# Fitting a nanobody to a β-sheet face of ketosteroid isomerase

How does a binder cover a surface where greasy and charged side chains lie side by side? This site on Streptomyces ketosteroid isomerase, built mostly from β-strands, mixes aromatic and aliphatic groups with acids and an arginine. Burying hydrocarbon is generally favorable, while burying a charge without a partner is costly.

Target sequence: MAAVREAFQRWEAGGSFYDILSDDAVWTITGTSPIAGTYTGRQQFLDEVIDPLSDRLSVFVKPTVRGLWVDGDTVFAEWDGHGVAKDGHPYDMTYSWILHMKDGRVTRAVAFLDDNVVTDLWERVPAGR

Starting nanobody: QVQLVETGGGSVQAGDSLTLSCAASERIFNIVLIGWYRQVPGKEREPVAALWAKRGVPNYADSVEGRFTISRDNAKNTMYLRMSSLKPEDTAVYYCAAIVRDSSGRYSRYWGQGTQVTVSS

A model of the two together, with the target as the first chain:
């Protein structure tokens, strides 16, 4: 709990949430969006999810936490992300994460998100623009 | 295809109680988390309460702590939100949700269609 809350607080202050991931963390994004899938390792997740998303944004995502609830080493995070796409339109997303913790780090995560928001962003703002 | 159906919504006065029910169209196996959410028009959905299936640990939003109780009847495949000491601020459409994990480890979330709760002062 404390580690996850601190990571969100660092993110709100301009830092990175994803430093809390273990090197071998497995991240699954559910649904049918262009970023849906399973990513093995922090670096693959950054390269294949976070970097492509950030490349489409002029203002990167700022989180607003709606709920952080724990059962043992599992954390459920309900949060909103707000940013601005490079075409000037807002990027507004509601996320739900299930985070499995070990030794203060996330080793496995599952993300639920709005597939339409991601798909719309990908269509409006192609890679390398 | 699992469907969740909320019932028990309606109009009440401040200070009253209501119990919402959420029934699944078929038995749901391997539930991880059961939740209630609410949404006021023009605002984003917010979490209200959640129940971890494994140990039955309830969690509540600060705004409802001490007034609302989430519970589950496994035999009836139904979950509940008992809402007491209702306030006008509790007026919203209430949605139930269930997160499941299948035998391959894949997570899915199912939503109900919502039920209106209106609390008059």

Every structure and verdict here comes from computation, with no affinity measured. Numbering runs sequentially along each chain, without an antibody scheme. All replacements are made in the binder, on the running best, which at first is the starting nanobody.

## Trial 1

Problem: P58 in CDR2 has no steady target contact, and S108 in CDR3 only grazes target F112. Is P58→R/S108→Y likely to harm binding?

Solution: No, it is predicted to help, and both replacements carry forward. R58 still has no steady partner, and Y108 only brushes target F112. Elsewhere, binder V57 now meets target D71, while binder Y107 loses a hydrogen bond to target H100. These contacts do not clearly explain the gain.

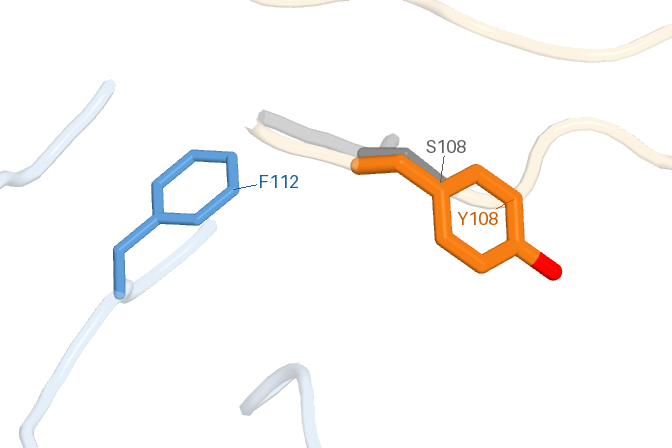
S108→Y beside target F112, with the old side chain gray, the new one orange and the target's residues blue. These views use one predicted model apiece and draw its polar contacts as dashes; the description keeps to bonds found in a majority of the models.

## Trial 2

Problem: In CDR3, I99 rests on target I98 and F112, and Y107 covers both of those plus target V110. Is I99→A/Y107→S worth synthesizing for tighter binding?

Solution: No, it is predicted to bind far worse. No reliable pose emerges. Shrinking both side chains probably leaves this hydrophobic patch uncovered, though their effects cannot be separated.

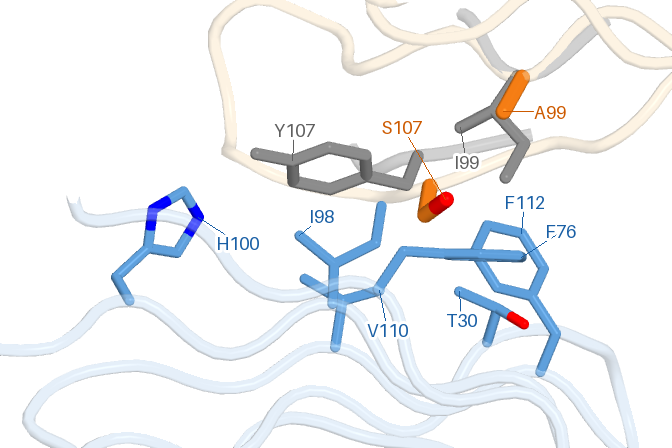
I99→A/Y107→S overlaid on the earlier pose, near target F76, I98, V110 and F112.

## Trial 3

Problem: V57 in CDR2 lies against target D71, and binder Y107 against target I98, V110 and F112. What is the call on V57→R/Y107→W: keep, cut or indifferent?

Solution: Keep; predicted binding improves, and this becomes the running best. Both new residues retain the old partners. The larger indole may cover the patch more fully, and arginine may suit the acidic target D71, although no salt bridge appears. Either could account for the gain.

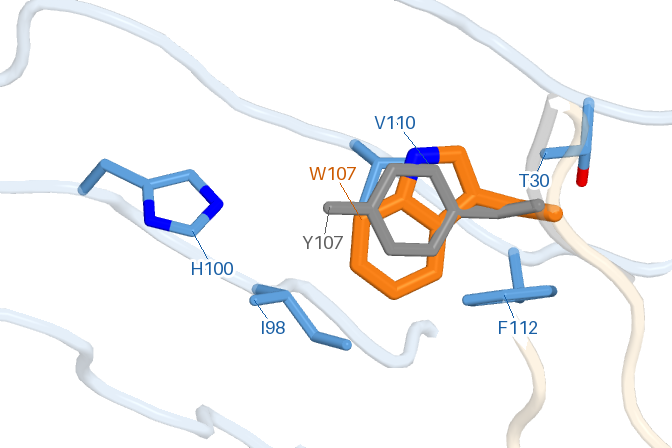
Y107→W among target I98, H100, V110 and F112.

## Trial 4

Problem: L33 in CDR1 touches target F76, while binder W107 covers target I98, V110 and F112. Suppose your supervisor asks: is the L33→I/W107→Y version a better binder than the running best?

Solution: No, they are predicted to be on par, so the running best stays. Both positions keep their partners, and hydrogen bonds appear from binder Y37 to target E78 and from binder R57 to the backbone of target V70. These conservative replacements seem tolerated, though opposing effects could cancel.

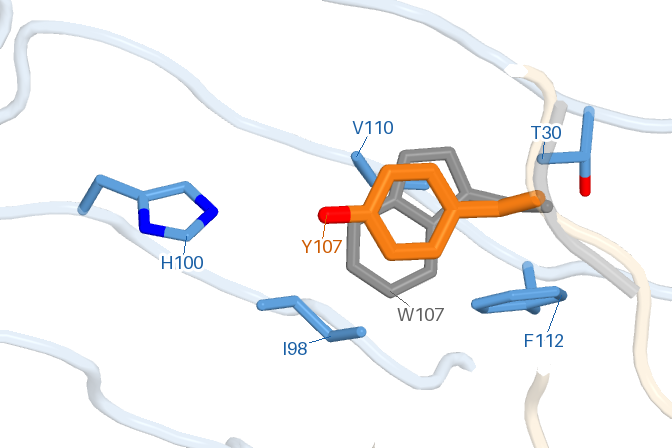
W107→Y among target I98, H100, V110 and F112.

## Trial 5

Problem: Binder L33 contacts target F76, and R55 in CDR2 forms a salt bridge with target D71. What happens to binding with L33→P/R55→Y?

Solution: Predicted binding deteriorates sharply, and the pair is dropped. The binder cannot be placed with confidence. Proline may distort the backbone at the end of CDR1, while tyrosine gives up the charge pairing.

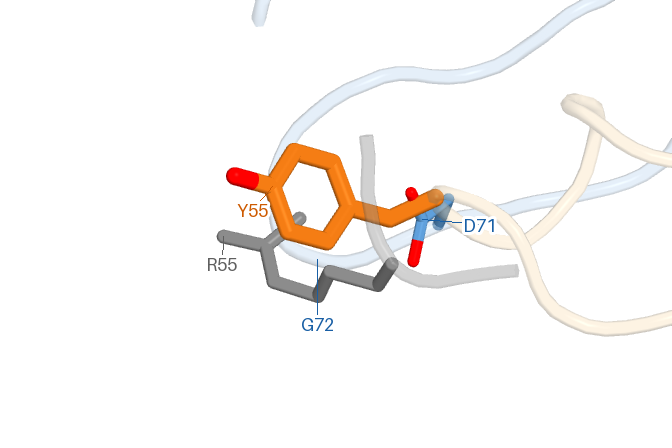
R55→Y overlaid on the earlier pose, beside target D71 and G72.

## Trial 6

Problem: Binder L33 and I99 share target F76, and I99 also reaches target I98 and F112. Is L33→K/I99→E likely to be harmful?

Solution: Yes, the predicted harm is large, and neither replacement is kept. No dependable complex is found. Both charges would probably have to shed water against a hydrophobic surface that offers little in return.

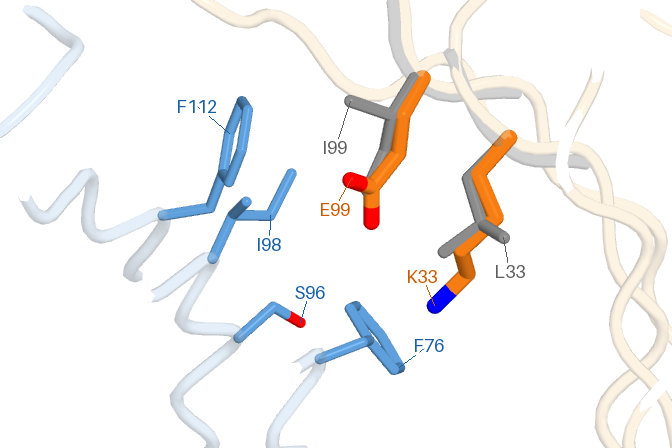
L33→K/I99→E overlaid on the earlier pose, near target F76, I98 and F112.

## Trial 7

Problem: Binder W107 covers target I98, V110 and F112. R109, also in CDR3, hydrogen-bonds to target S96 and leans on target F112. Is W107→R/R109→F worth making if the goal is tighter binding?

Solution: No, it is expected to bind much more weakly, and its pose is uncertain. The pair still supplies one aromatic residue and one arginine, so placement seems to matter: the charge would now face hydrocarbon, and phenylalanine cannot replace the hydrogen bond.

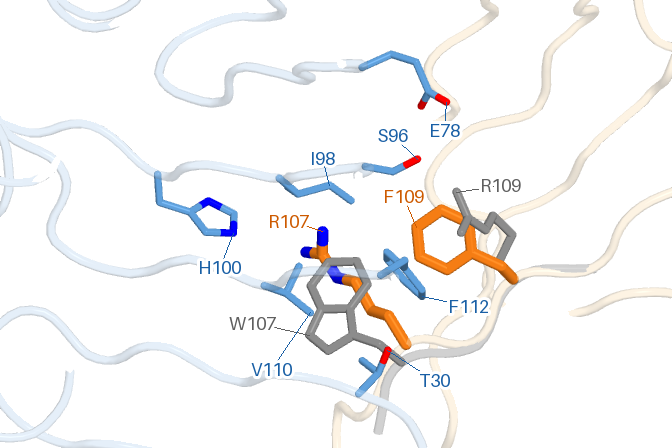
W107→R/R109→F overlaid on the earlier pose, near target S96, I98, V110 and F112.

## Trial 8

Problem: N59 in CDR2 sits against target W69, and binder R109 engages target S96 and F112. Should we keep N59→D/R109→L, cut it or be indifferent?

Solution: Cut; computed binding worsens greatly, with no trustworthy pose. Leucine's side chain cannot hydrogen-bond, and aspartate brings negative charge toward an already acidic face. Either could contribute.

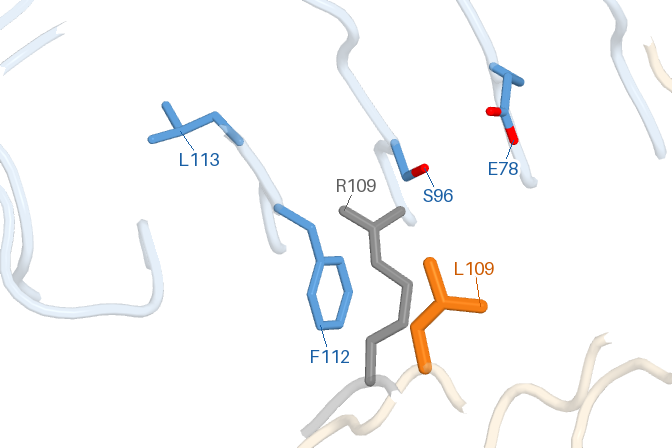
R109→L with target E78, S96, F112 and L113.

## Trial 9

Problem: Binder L33 meets target F76, and binder R109 meets target S96 and F112. A colleague wants a second opinion: does L33→T/R109→L bind better than the running best?

Solution: No, it is predicted to be a far poorer binder, and it has no convincing placement. A second loss involving R109→L casts suspicion on that replacement, but the smaller, more polar threonine may also cover target F76 poorly.

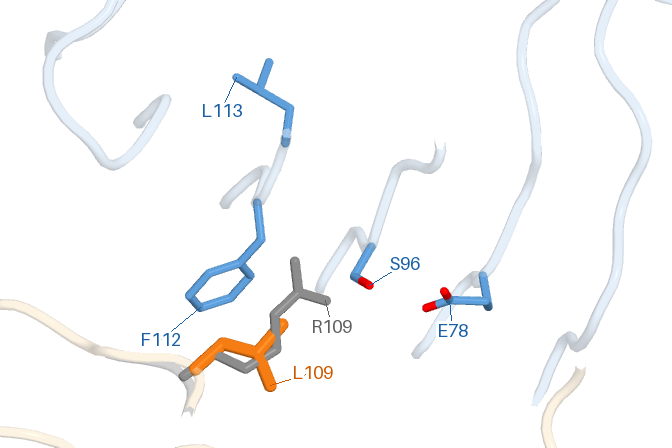
R109→L overlaid on the earlier pose, near target E78, S96 and F112.

## Trial 10

Problem: Binder W107 spans target I98, V110 and F112, while binder R109 links target S96 and F112. How does binding respond to W107→I/R109→T?

Solution: It is predicted to fall steeply, so the running best stands. The modelled arrangement is unreliable. Isoleucine is hydrophobic but lacks a broad ring, and threonine is probably too short to reproduce arginine's contacts.

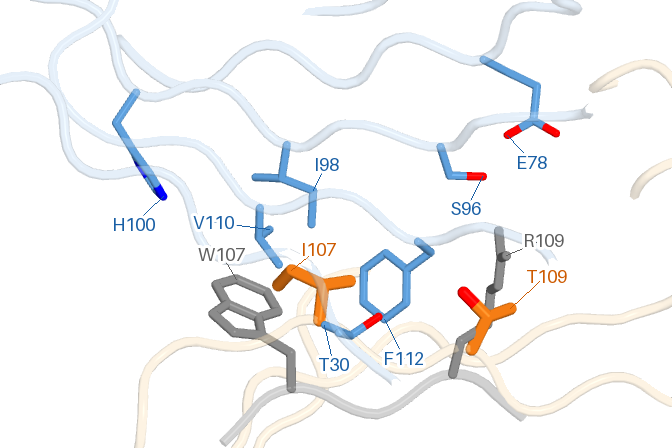
W107→I/R109→T overlaid on the earlier pose, near target S96, I98, V110 and F112.

## Trial 11

Problem: Binder L33 rests on target F76, and binder R55 makes its salt bridge to target D71. Is L33→I/R55→T likely to harm binding?

Solution: No, the prediction is a benefit, and this becomes the running best. I33 stays on target F76, while T55 lies against target D71 and hydrogen-bonds to it. Binder framework residues Y37 and E44 gain hydrogen bonds to target E78 and H82, respectively. A compact hydrogen-bond donor may let the whole face settle better. L33→I brings no net gain alongside W107→Y in trial 4, which points toward threonine without isolating it.

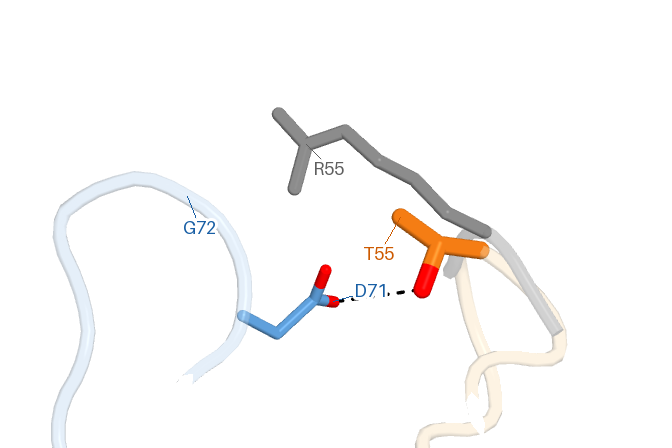
R55→T beside target D71 and G72.

## Trial 12

Problem: Binder N59 touches target W69, and binder I99 touches target F76, I98 and F112. Does N59→Y/I99→T merit synthesis for tighter binding?

Solution: No, its predicted binding is far worse. The nanobody adopts a different pose, with Y59 against target V59, and T99 touching target G88 and hydrogen-bonding to its backbone. Extra bulk at 59 or polarity at 99 may disfavor the original fit. New contacts alone do not signal improvement.

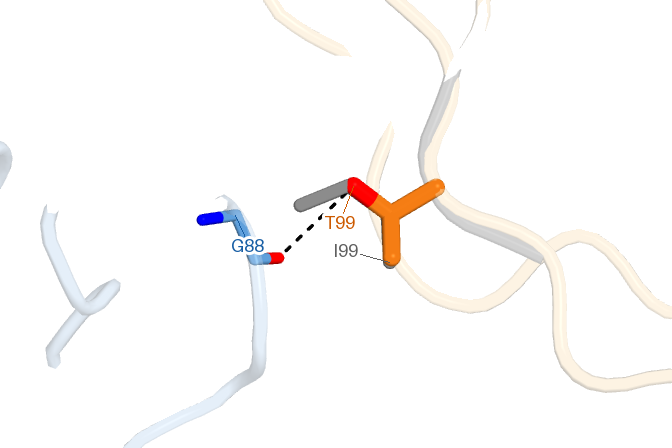
I99→T near target G88, with the earlier binder overlaid on the variant's pose.

## Trial 13

Problem: Binder I99 nestles among target F76, I98 and F112, while binder Y108 just skims the last of these. Is I99→R/Y108→R a keep, a cut or a toss-up?

Solution: Cut; modelled binding is much weaker, and no clear pose results. The likeliest problem is a long, charged side chain at 99 facing the hydrophobic patch, although R108 may contribute.

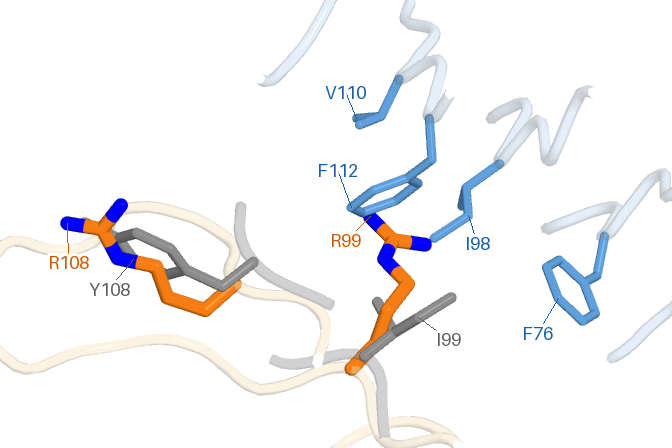
I99→R/Y108→R overlaid on the earlier pose, near target F76, I98, V110 and F112.

## Trial 14

Problem: Together, binder I99 and W107 cover target F76, I98, V110 and F112. Asked to check I99→M/W107→V, would you rate it above the running best?

Solution: No, it is computed to be a much poorer binder, without a well-defined pose. Both new residues are nonpolar, so hydrophobicity alone seems insufficient. Valine offers far less surface than tryptophan, and flexible methionine may fit less snugly than isoleucine.

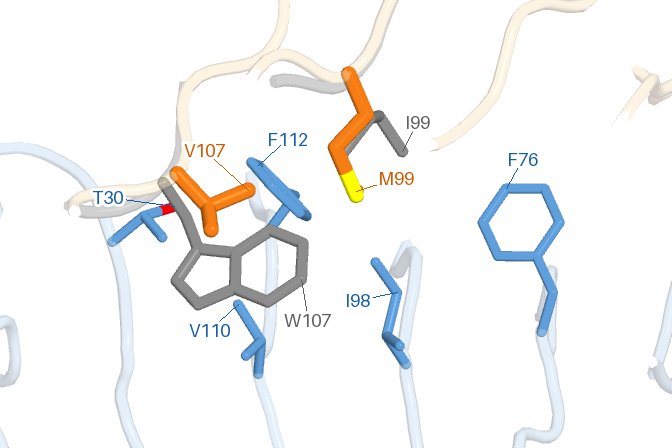
I99→M/W107→V overlaid on the earlier pose, near target F76, I98, V110 and F112.

## Trial 15

Problem: Binder R57 lies against target D71, and binder R109 contacts target S96 and F112. What happens when the binder carries R57→L/R109→Y?

Solution: Binding is expected to deteriorate greatly, and both replacements are discarded. The pose changes: L57 meets target K62 and H82, while Y109 touches and hydrogen-bonds to target H89. Losing two positive charges may weaken attraction to the acidic face, and tyrosine may not fit where arginine does.

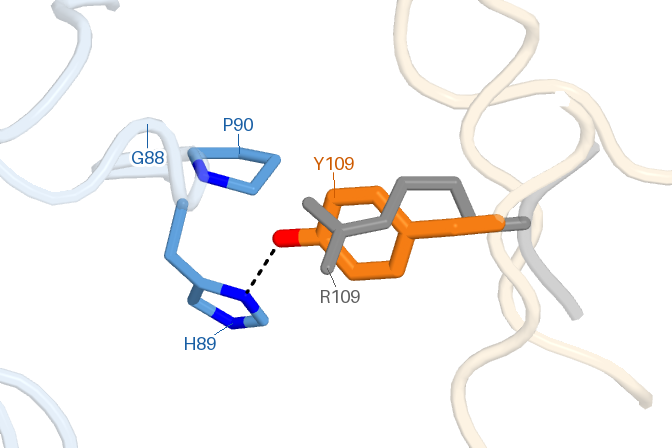
R109→Y near target G88, H89 and P90, with the earlier binder overlaid on the variant's pose.

## Trial 16

Problem: Binder T55 hydrogen-bonds to target D71, and binder Y108 makes glancing contact with target F112. Is T55→V/Y108→W likely to be harmful?

Solution: Yes, it is predicted to be very harmful, and the running best stays. No credible pose is found. Valine resembles threonine in shape but lacks its hydroxyl, so the lost hydrogen bond is a plausible cause. The bulkier W108 could also disturb CDR3.

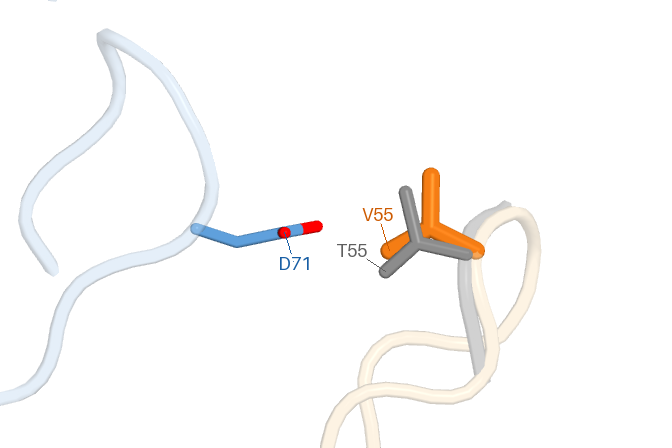
T55→V overlaid on the earlier pose, beside target D71.

## What this target wants

The overall best is the design from trial 11, carrying L33→I/R55→T/V57→R/P58→R/Y107→W/S108→Y. It is predicted to bind far better than the start, with a confidently modelled interface.

Final sequence: QVQLVETGGGSVQAGDSLTLSCAASERIFNIVIIGWYRQVPGKEREPVAALWAKTGRRNYADSVEGRFTISRDNAKNTMYLRMSSLKPEDTAVYYCAAIVRDSSGRWYRYWGQGTQVTVSS

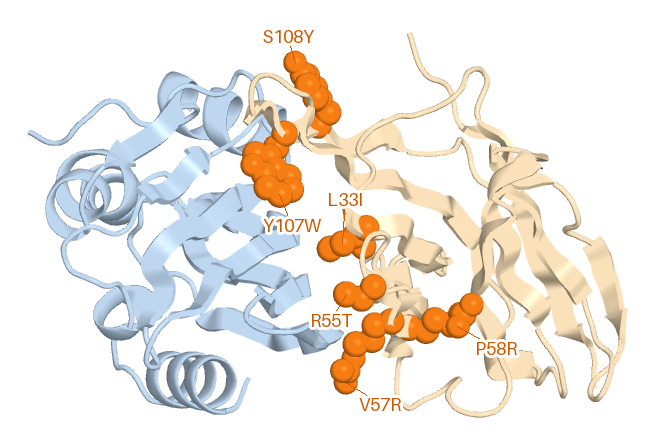
The whole final complex, with the target pale blue, the binder pale orange and the side chains that differ from the start as orange spheres.

Because the replacements come in pairs, preferences at single positions remain inferences. The predictions favor well-shaped hydrophobic cover for target F76, I98, V110 and F112: leucine or isoleucine at binder position 33, isoleucine at 99, and tryptophan or tyrosine at 107. Beside this patch they favor binder R109, which hydrogen-bonds to target S96 while resting on target F112.

Near target D71, they favor a hydrogen-bond donor such as threonine at binder position 55, with arginine also workable, and arginine at 57. Binder A50 and N59 cover target W69. Binder W52 spans target V70, D71, T74 and F76, while framework Y37, E44 and P47 meet the region around target R66, E78 and H82. Of these supporting residues, only N59 is ever varied.

The predictions disfavor pairs that put charged, polar or undersized side chains against the hydrophobic patch, replace binder R109 or N59, or place valine or tyrosine at binder position 55.